Biochemist: The target is a DUF732 domain-containing protein from an unclassified Mycoabscvirus.

Target sequence: MAALASPAPAHADPVIDYTGKTAPTVCALLDSTPTFGGIAVVGQLIHNDGLTYEAAGRVIKLSIEAFCPRHVALWNRFVDSANSQTPDHTPAVPAPAPTRVA

Starting minibinder: NELSEEDAEIEQMVTYLNAMILWYLLRNKGGKKEAKKFMRKRKLIAKILKELLKNDPEFMEMAMKAMNDPKKTKEFHEELMKKVEEEEKKEKQ

This is the structural model for those sequences.
Amino acid sequence: MAALASPAPAHADPVIDYTGKTAPTVCALLDSTPTFGGIAVVGQLIHNDGLTYEAAGRVIKLSIEAFCPRHVALWNRFVDSANSQTPDHTPAVPAPAPTRVA
Amino acid sequence: NELSEEDAEIEQMVTYLNAMILWYLLRNKGGKKEAKKFMRKRKLIAKILKELLKNDPEFMEMAMKAMNDPKKTKEFHEELMKKVEEEEKKEKQ
């Protein structure tokens, strides 16, 4: 019985697969809004697809590095700002409306 | 500057809604052409969004629902572009 190796789970990082499908869109959004607020909005949109905020950051970083390196300086400044301060000075995305309560 | 807190909140909503629509268009089959049109008209779209969010409570409600439910993005985009096209016709006389 030749066992089918299970190589796929170790190499099927959902971030890498998601990035391959989404990076052109990430790049287009950052081209449109090349600001900390633009990064924050992209992160929220990725999160809305079901990824954690941490994974969203990885997607954005990989998208920039692999597909739109023109935004690397923006990304580095965003990361430096987040690492050195609380995010209340990072441009915020609009919060979704609260769940309706009767 | 003289921007009120309400105006700042509206500007943030406009930024989010524009990004949300562009996100939707670029991820749908055949949406790249619509995304290019959206980008070309982005200043007019932003102006119209701002006015609607400030002055039309039903539109504000629809926008907030679309921000919370990705399935509503298509309808929101279509309604917004209908209003944009109406405004463009007025400018052409």

Structural biologist: Every structure here, and every gain, loss or tie, is a computational estimate rather than a measurement.

Biochemist: What does W23N, in the binder's first helix, do?

Structural biologist: It scores below the starting design, our template. Binder W23 lies against target T22, T25, V26, L29, L45 and I46, whereas the asparagine variant cannot be placed reliably. A small polar amide probably cannot cover this broad, largely nonpolar patch.

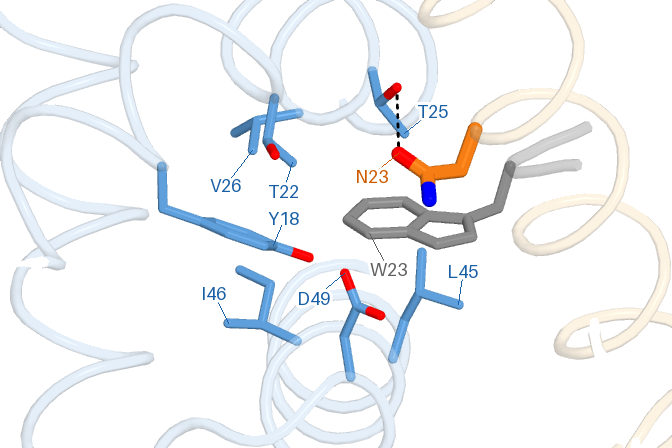
Binder mutation W23N, with the old side chain gray, the new one orange, and target Y18, T22, T25, V26, L45, I46 and D49 blue. The close-ups each come from a single predicted structure, whose polar contacts are dashed; the text counts only contacts that most of the models share.

Biochemist: And glutamate there, W23E?

Structural biologist: Computed binding goes down again, and the binder's placement is uncertain. Glutamate gives up the large ring, and burying its charge among the target's aliphatic side chains would likely be costly. The template keeps W23.

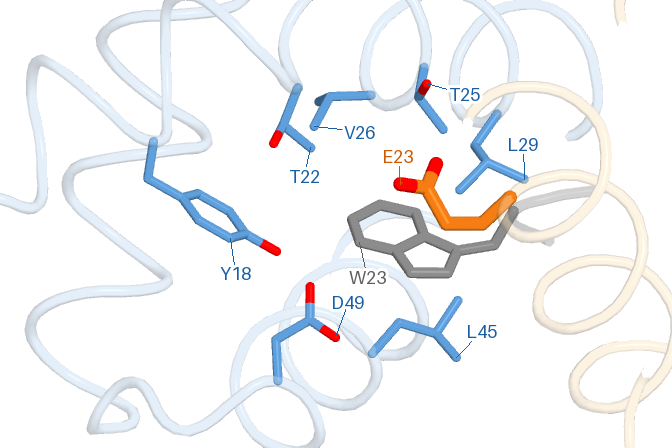
W23E superimposed on the template's pose, with target Y18, T22, T25, V26, L29, L45 and D49.

Biochemist: What about A19L, one helical turn earlier?

Structural biologist: It comes out far ahead in the prediction and becomes the template. Alanine only grazes target L29, V41 and L45, while leucine settles against L29, T33 and V41. Its branched, nonpolar side chain seems to fit this site well, though added contact may not be the whole explanation.

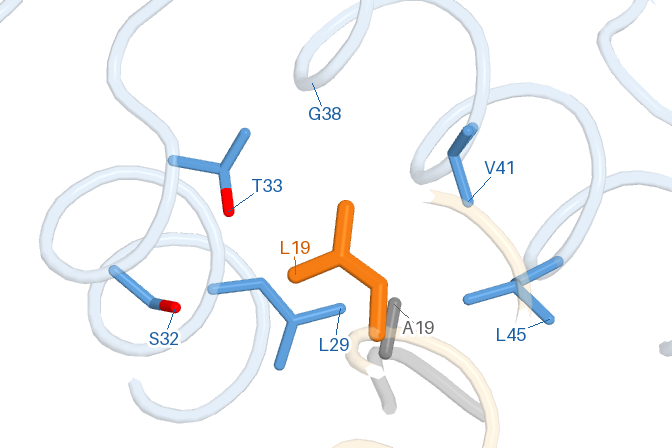
A19L among target L29, S32, T33, G38, V41 and L45.

Biochemist: How does Q12N fare in the same helix?

Structural biologist: It scores about level with the template and is not kept. The mutation shortens the side chain by one carbon, and neither amide makes lasting contact with the target.

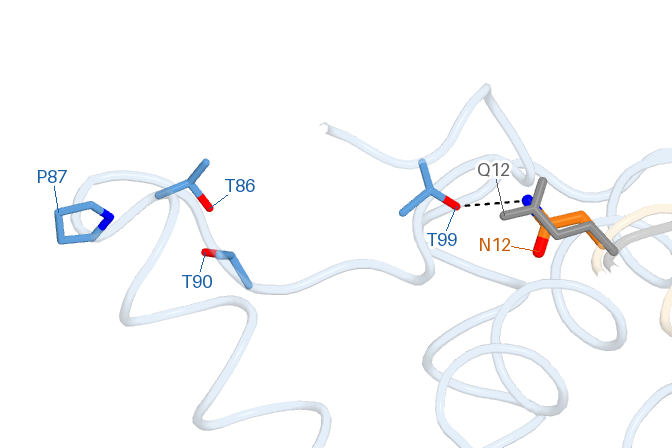
Q12N with target T86, P87, T90 and T99.

Biochemist: And N18Y, beside the new leucine?

Structural biologist: This variant outperforms the template in silico, so N18Y is carried forward with A19L. Asparagine has no stable target partner, and tyrosine only brushes target S32. Binder R42, in the second helix, also gains a hydrogen bond to the backbone of that serine. The benefit may be indirect, but these contacts do not establish its cause.

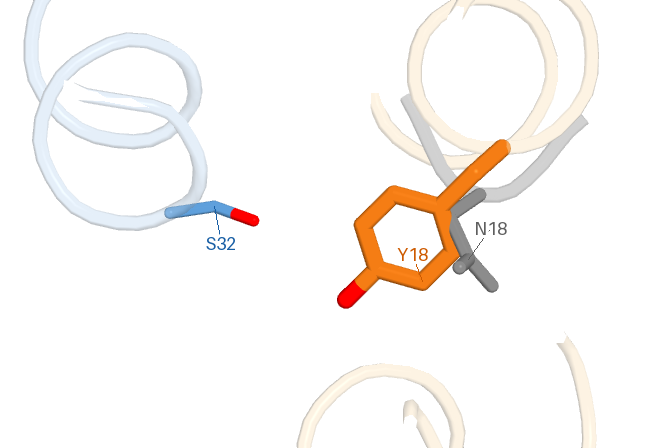
N18Y beside target S32.

Biochemist: What happens with K29P, in a binder loop?

Structural biologist: Computed binding hardly moves, and the template stays. Neither residue engages the target, and the loop apparently accommodates proline's restricted backbone.

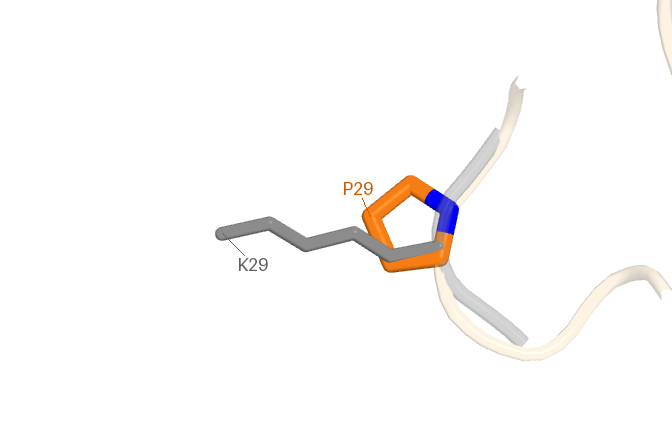
K29P, with no target residue near enough to draw.

Biochemist: Back in the first helix, what does E9I do?

Structural biologist: It roughly ties with the template. Neither glutamate nor isoleucine holds a target contact, so the added nonpolar surface seems to have nothing to rest against.

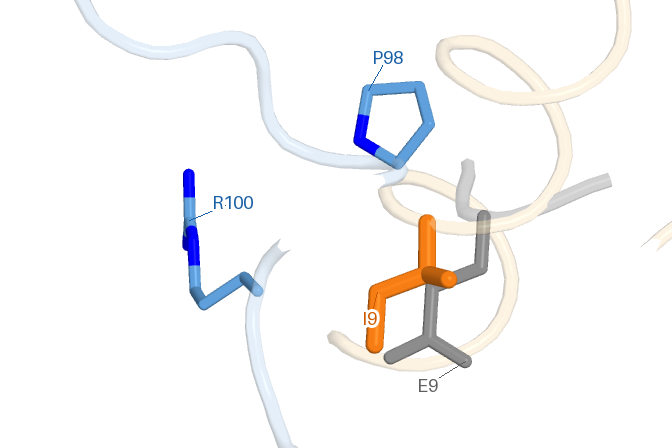
E9I with target P98 and R100.

Biochemist: What if the charge stays, with E9D?

Structural biologist: The prediction is again about even. Aspartate, like the longer glutamate, finds no consistent partner on the target, and the binder keeps E9.

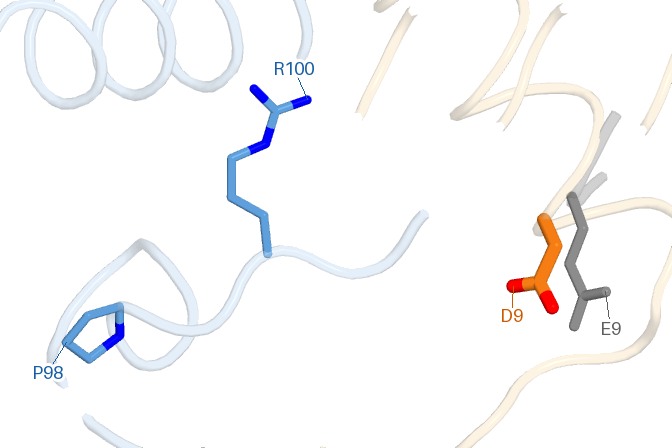
E9D with target P98 and R100.

Biochemist: And E6I, nearer the start of that helix?

Structural biologist: It scores much like the template and is left out. The mutation removes a negative charge, but the position forms no persistent target contact before or after.

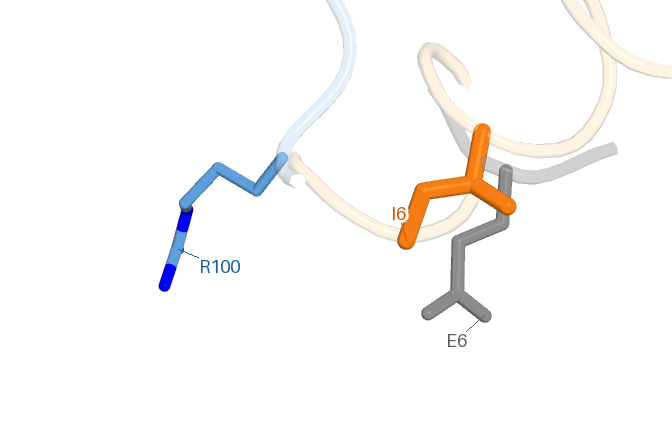
E6I with target R100.

Biochemist: How does an aromatic ring do at binder position 19, with L19Y?

Structural biologist: Computed binding goes down sharply, so leucine stays. Tyrosine retains leucine's contacts with target L29, T33 and V41, reaches G38 and V42, and hydrogen bonds to the backbones of L29 and T33 and to the T33 side chain. Meanwhile, binder R42 loses its bond to the target's S32 backbone. The ring may be too bulky to fit without disturbing its surroundings, although the contacts alone do not explain so large a drop. More contacts need not mean a better design.

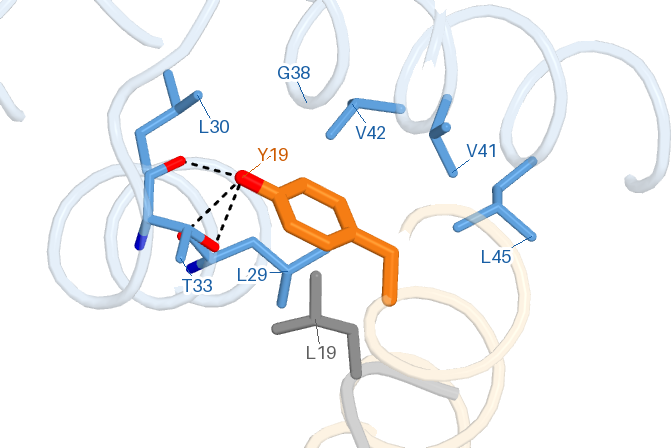
L19Y among target L29, L30, T33, G38, V41, V42 and L45.

Biochemist: What about R27S, toward the end of the first helix?

Structural biologist: It comes out about even in the prediction and is not adopted. Serine gives up arginine's contact with target T25 and its salt bridge to target D49. Elsewhere, binder Y16, Y18 and L19 gain packing against target L45, S32 and G38, respectively. Those gains may compensate, or the salt bridge may contribute little to begin with.

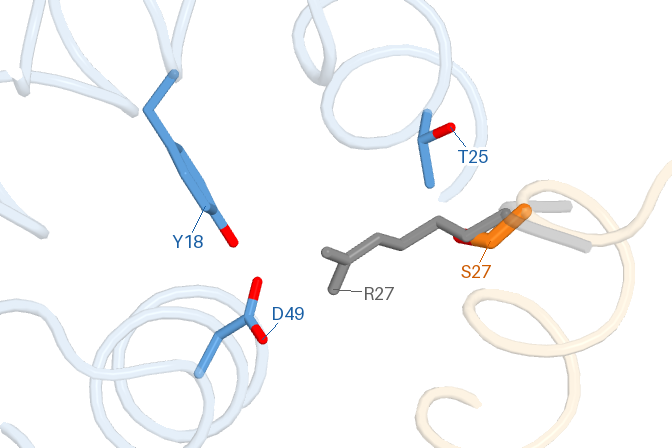
R27S with target Y18, T25 and D49.

Biochemist: And M64S, in the binder's third helix?

Structural biologist: Computed binding is essentially unchanged, so the template stands. Methionine has no regular target contact, and serine just skims target V101. Binder M60 and M67 now meet target V101 and P98, respectively, but touching this proline-rich tail seems to bring no net benefit.

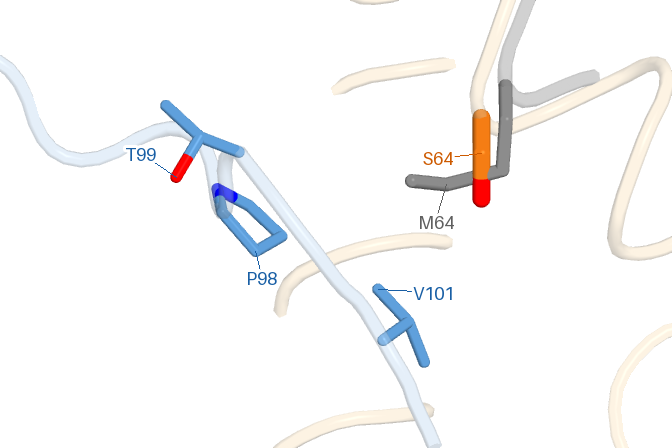
M64S with target P98, T99 and V101.

Biochemist: Returning to binder position 6, how does E6L compare?

Structural biologist: It performs about the same in silico. Leucine engages the target no more than glutamate does. Binder Y18 rests more firmly against target S32, without an evident advantage, and the mutation is set aside.

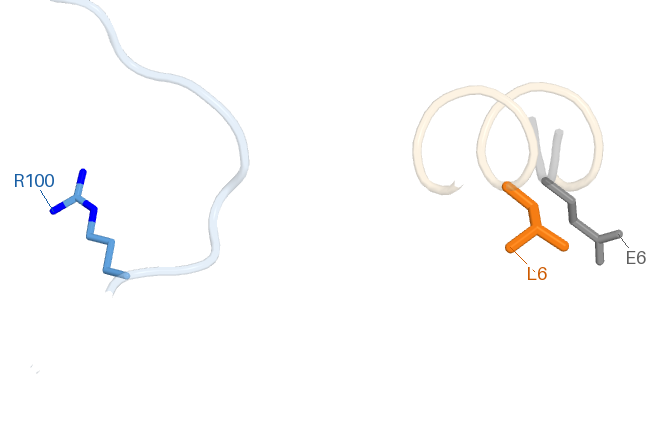
E6L with target R100.

Biochemist: What does T73V do in the fourth helix?

Structural biologist: It scores on a par with the template, which keeps threonine. A methyl replaces a hydroxyl at a position with no sustained target contact in either form.

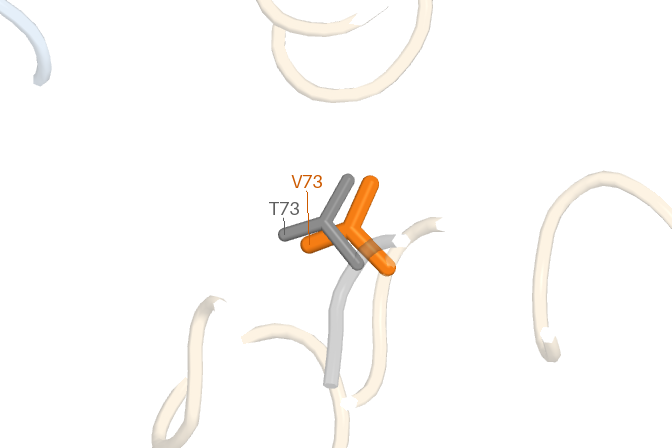
T73V, with no target residue close enough to show.

Biochemist: What about a positive charge at binder position 19, L19R?

Structural biologist: That variant falls far behind in the prediction. Leucine's fit against target L29, T33 and V41 gives way to a complex with no dependable arrangement. Arginine is long and charged, and this mostly nonpolar site probably cannot repay the cost of stripping away its water.

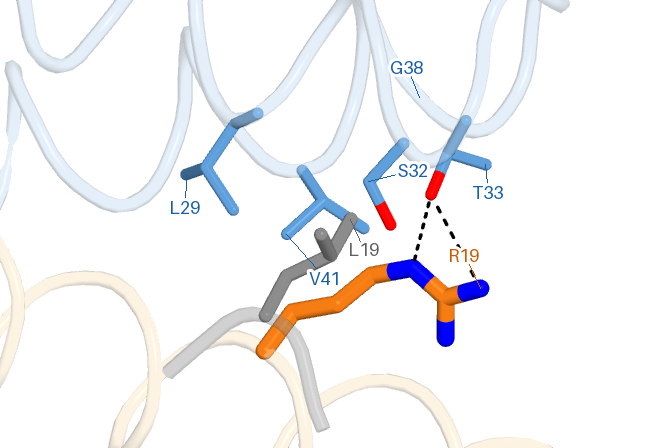
L19R with target L29, S32, T33, G38 and V41.

Biochemist: And lysine, L19K?

Structural biologist: It also underperforms in silico by a wide margin. Where leucine sits against target L29, T33 and V41, lysine yields no trustworthy placement. Together with arginine, it suggests that a long, positively charged side chain is a poor match here.

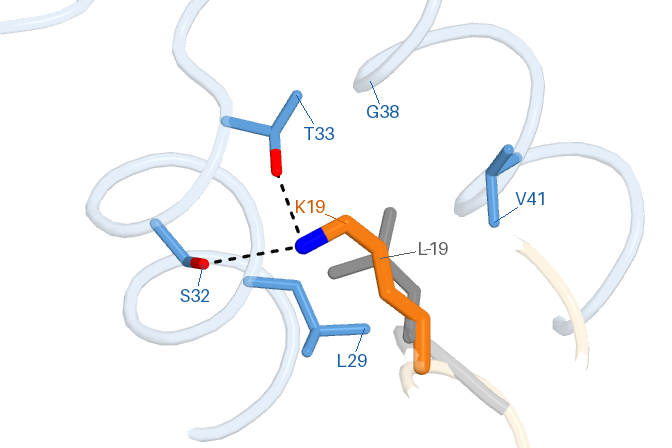
L19K with target L29, S32, T33, G38 and V41.

Biochemist: What if that side chain is removed, with L19G?

Structural biologist: It scores about the same as the template, which retains leucine. Glycine makes only glancing contact with target L29, V41 and L45, much as alanine does. Binder Y16 and Y18 gain packing against target L45 and S32, respectively, while binder R42 loses its bond to the S32 backbone. A small adjustment of the helix might compensate, but the contacts do not really explain why glycine ties when alanine trails so far. The backgrounds also differ, since only the glycine variant carries N18Y.

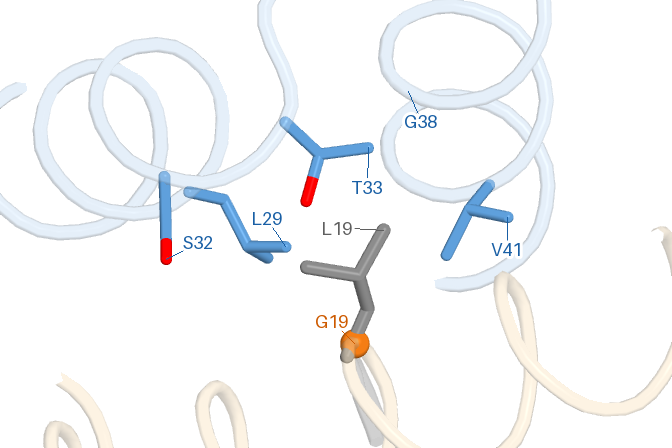
L19G with target L29, S32, T33, G38 and V41.

Biochemist: How does R42W fare in the second helix?

Structural biologist: Computed binding holds roughly steady, and arginine stays. Tryptophan loses the hydrogen bonds to target T33 and the S32 backbone and finds no lasting contact of its own. Binder Y18 and P70 gain packing against target S32 and N48, respectively. The arginine's bonds therefore look dispensable, or at least replaceable.

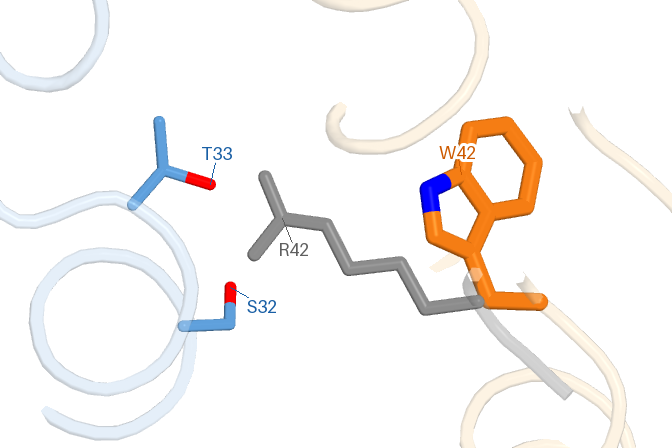
R42W with target S32 and T33.

Biochemist: And E6D, in the first helix?

Structural biologist: It comes out neither ahead nor behind in the prediction and is not kept. Neither acid has a stable target partner, consistent with this position's indifference to isoleucine and leucine.

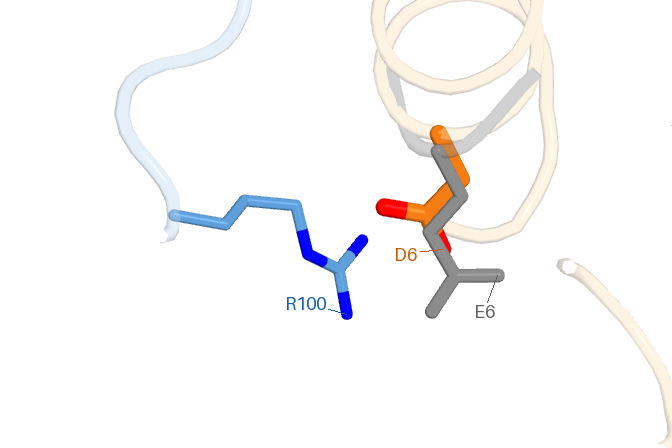
E6D with target R100.

Biochemist: Which design is best overall?

Structural biologist: The template carrying A19L and N18Y. It scores far above the starting design, and its interface is predicted with confidence.

Final sequence: NELSEEDAEIEQMVTYLYLMILWYLLRNKGGKKEAKKFMRKRKLIAKILKELLKNDPEFMEMAMKAMNDPKKTKEFHEELMKKVEEEEKKEKQ

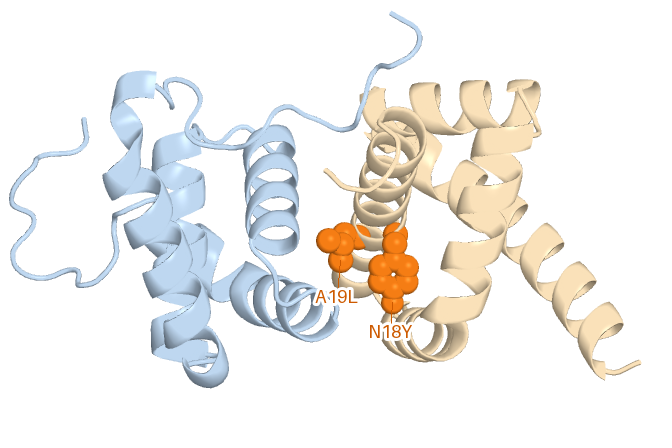
The final complex, with the target pale blue, the binder pale orange, and the side chains introduced by N18Y and A19L as orange spheres.

Biochemist: So what does this target want from a binder?

Structural biologist: The predictions favor a helix that presents a nonpolar face to the target's helices. At its center, binder W23 spreads a large ring across target T22, T25, V26, L29, L45 and I46, and binder L19 fits a medium aliphatic side chain against target L29, T33 and V41. Tyrosine is favored over asparagine at binder position 18, for unclear reasons.

Around them, binder Y16 lies against target V41 and Q44 and hydrogen bonds to N48, while binder M20, L22 and L26 meet target L45, L29 and T25, respectively. No variant tests those binder positions. The polar contacts of binder R27 or R42 can each be given up with little computed change, and the mutations at binder positions 6, 9, 12, 29, 64 and 73 make little difference.

The predictions argue against replacing binder W23 with a smaller polar or acidic residue, and against tyrosine, arginine or lysine at position 19, where even glycine is tolerated better than extra bulk or positive charge.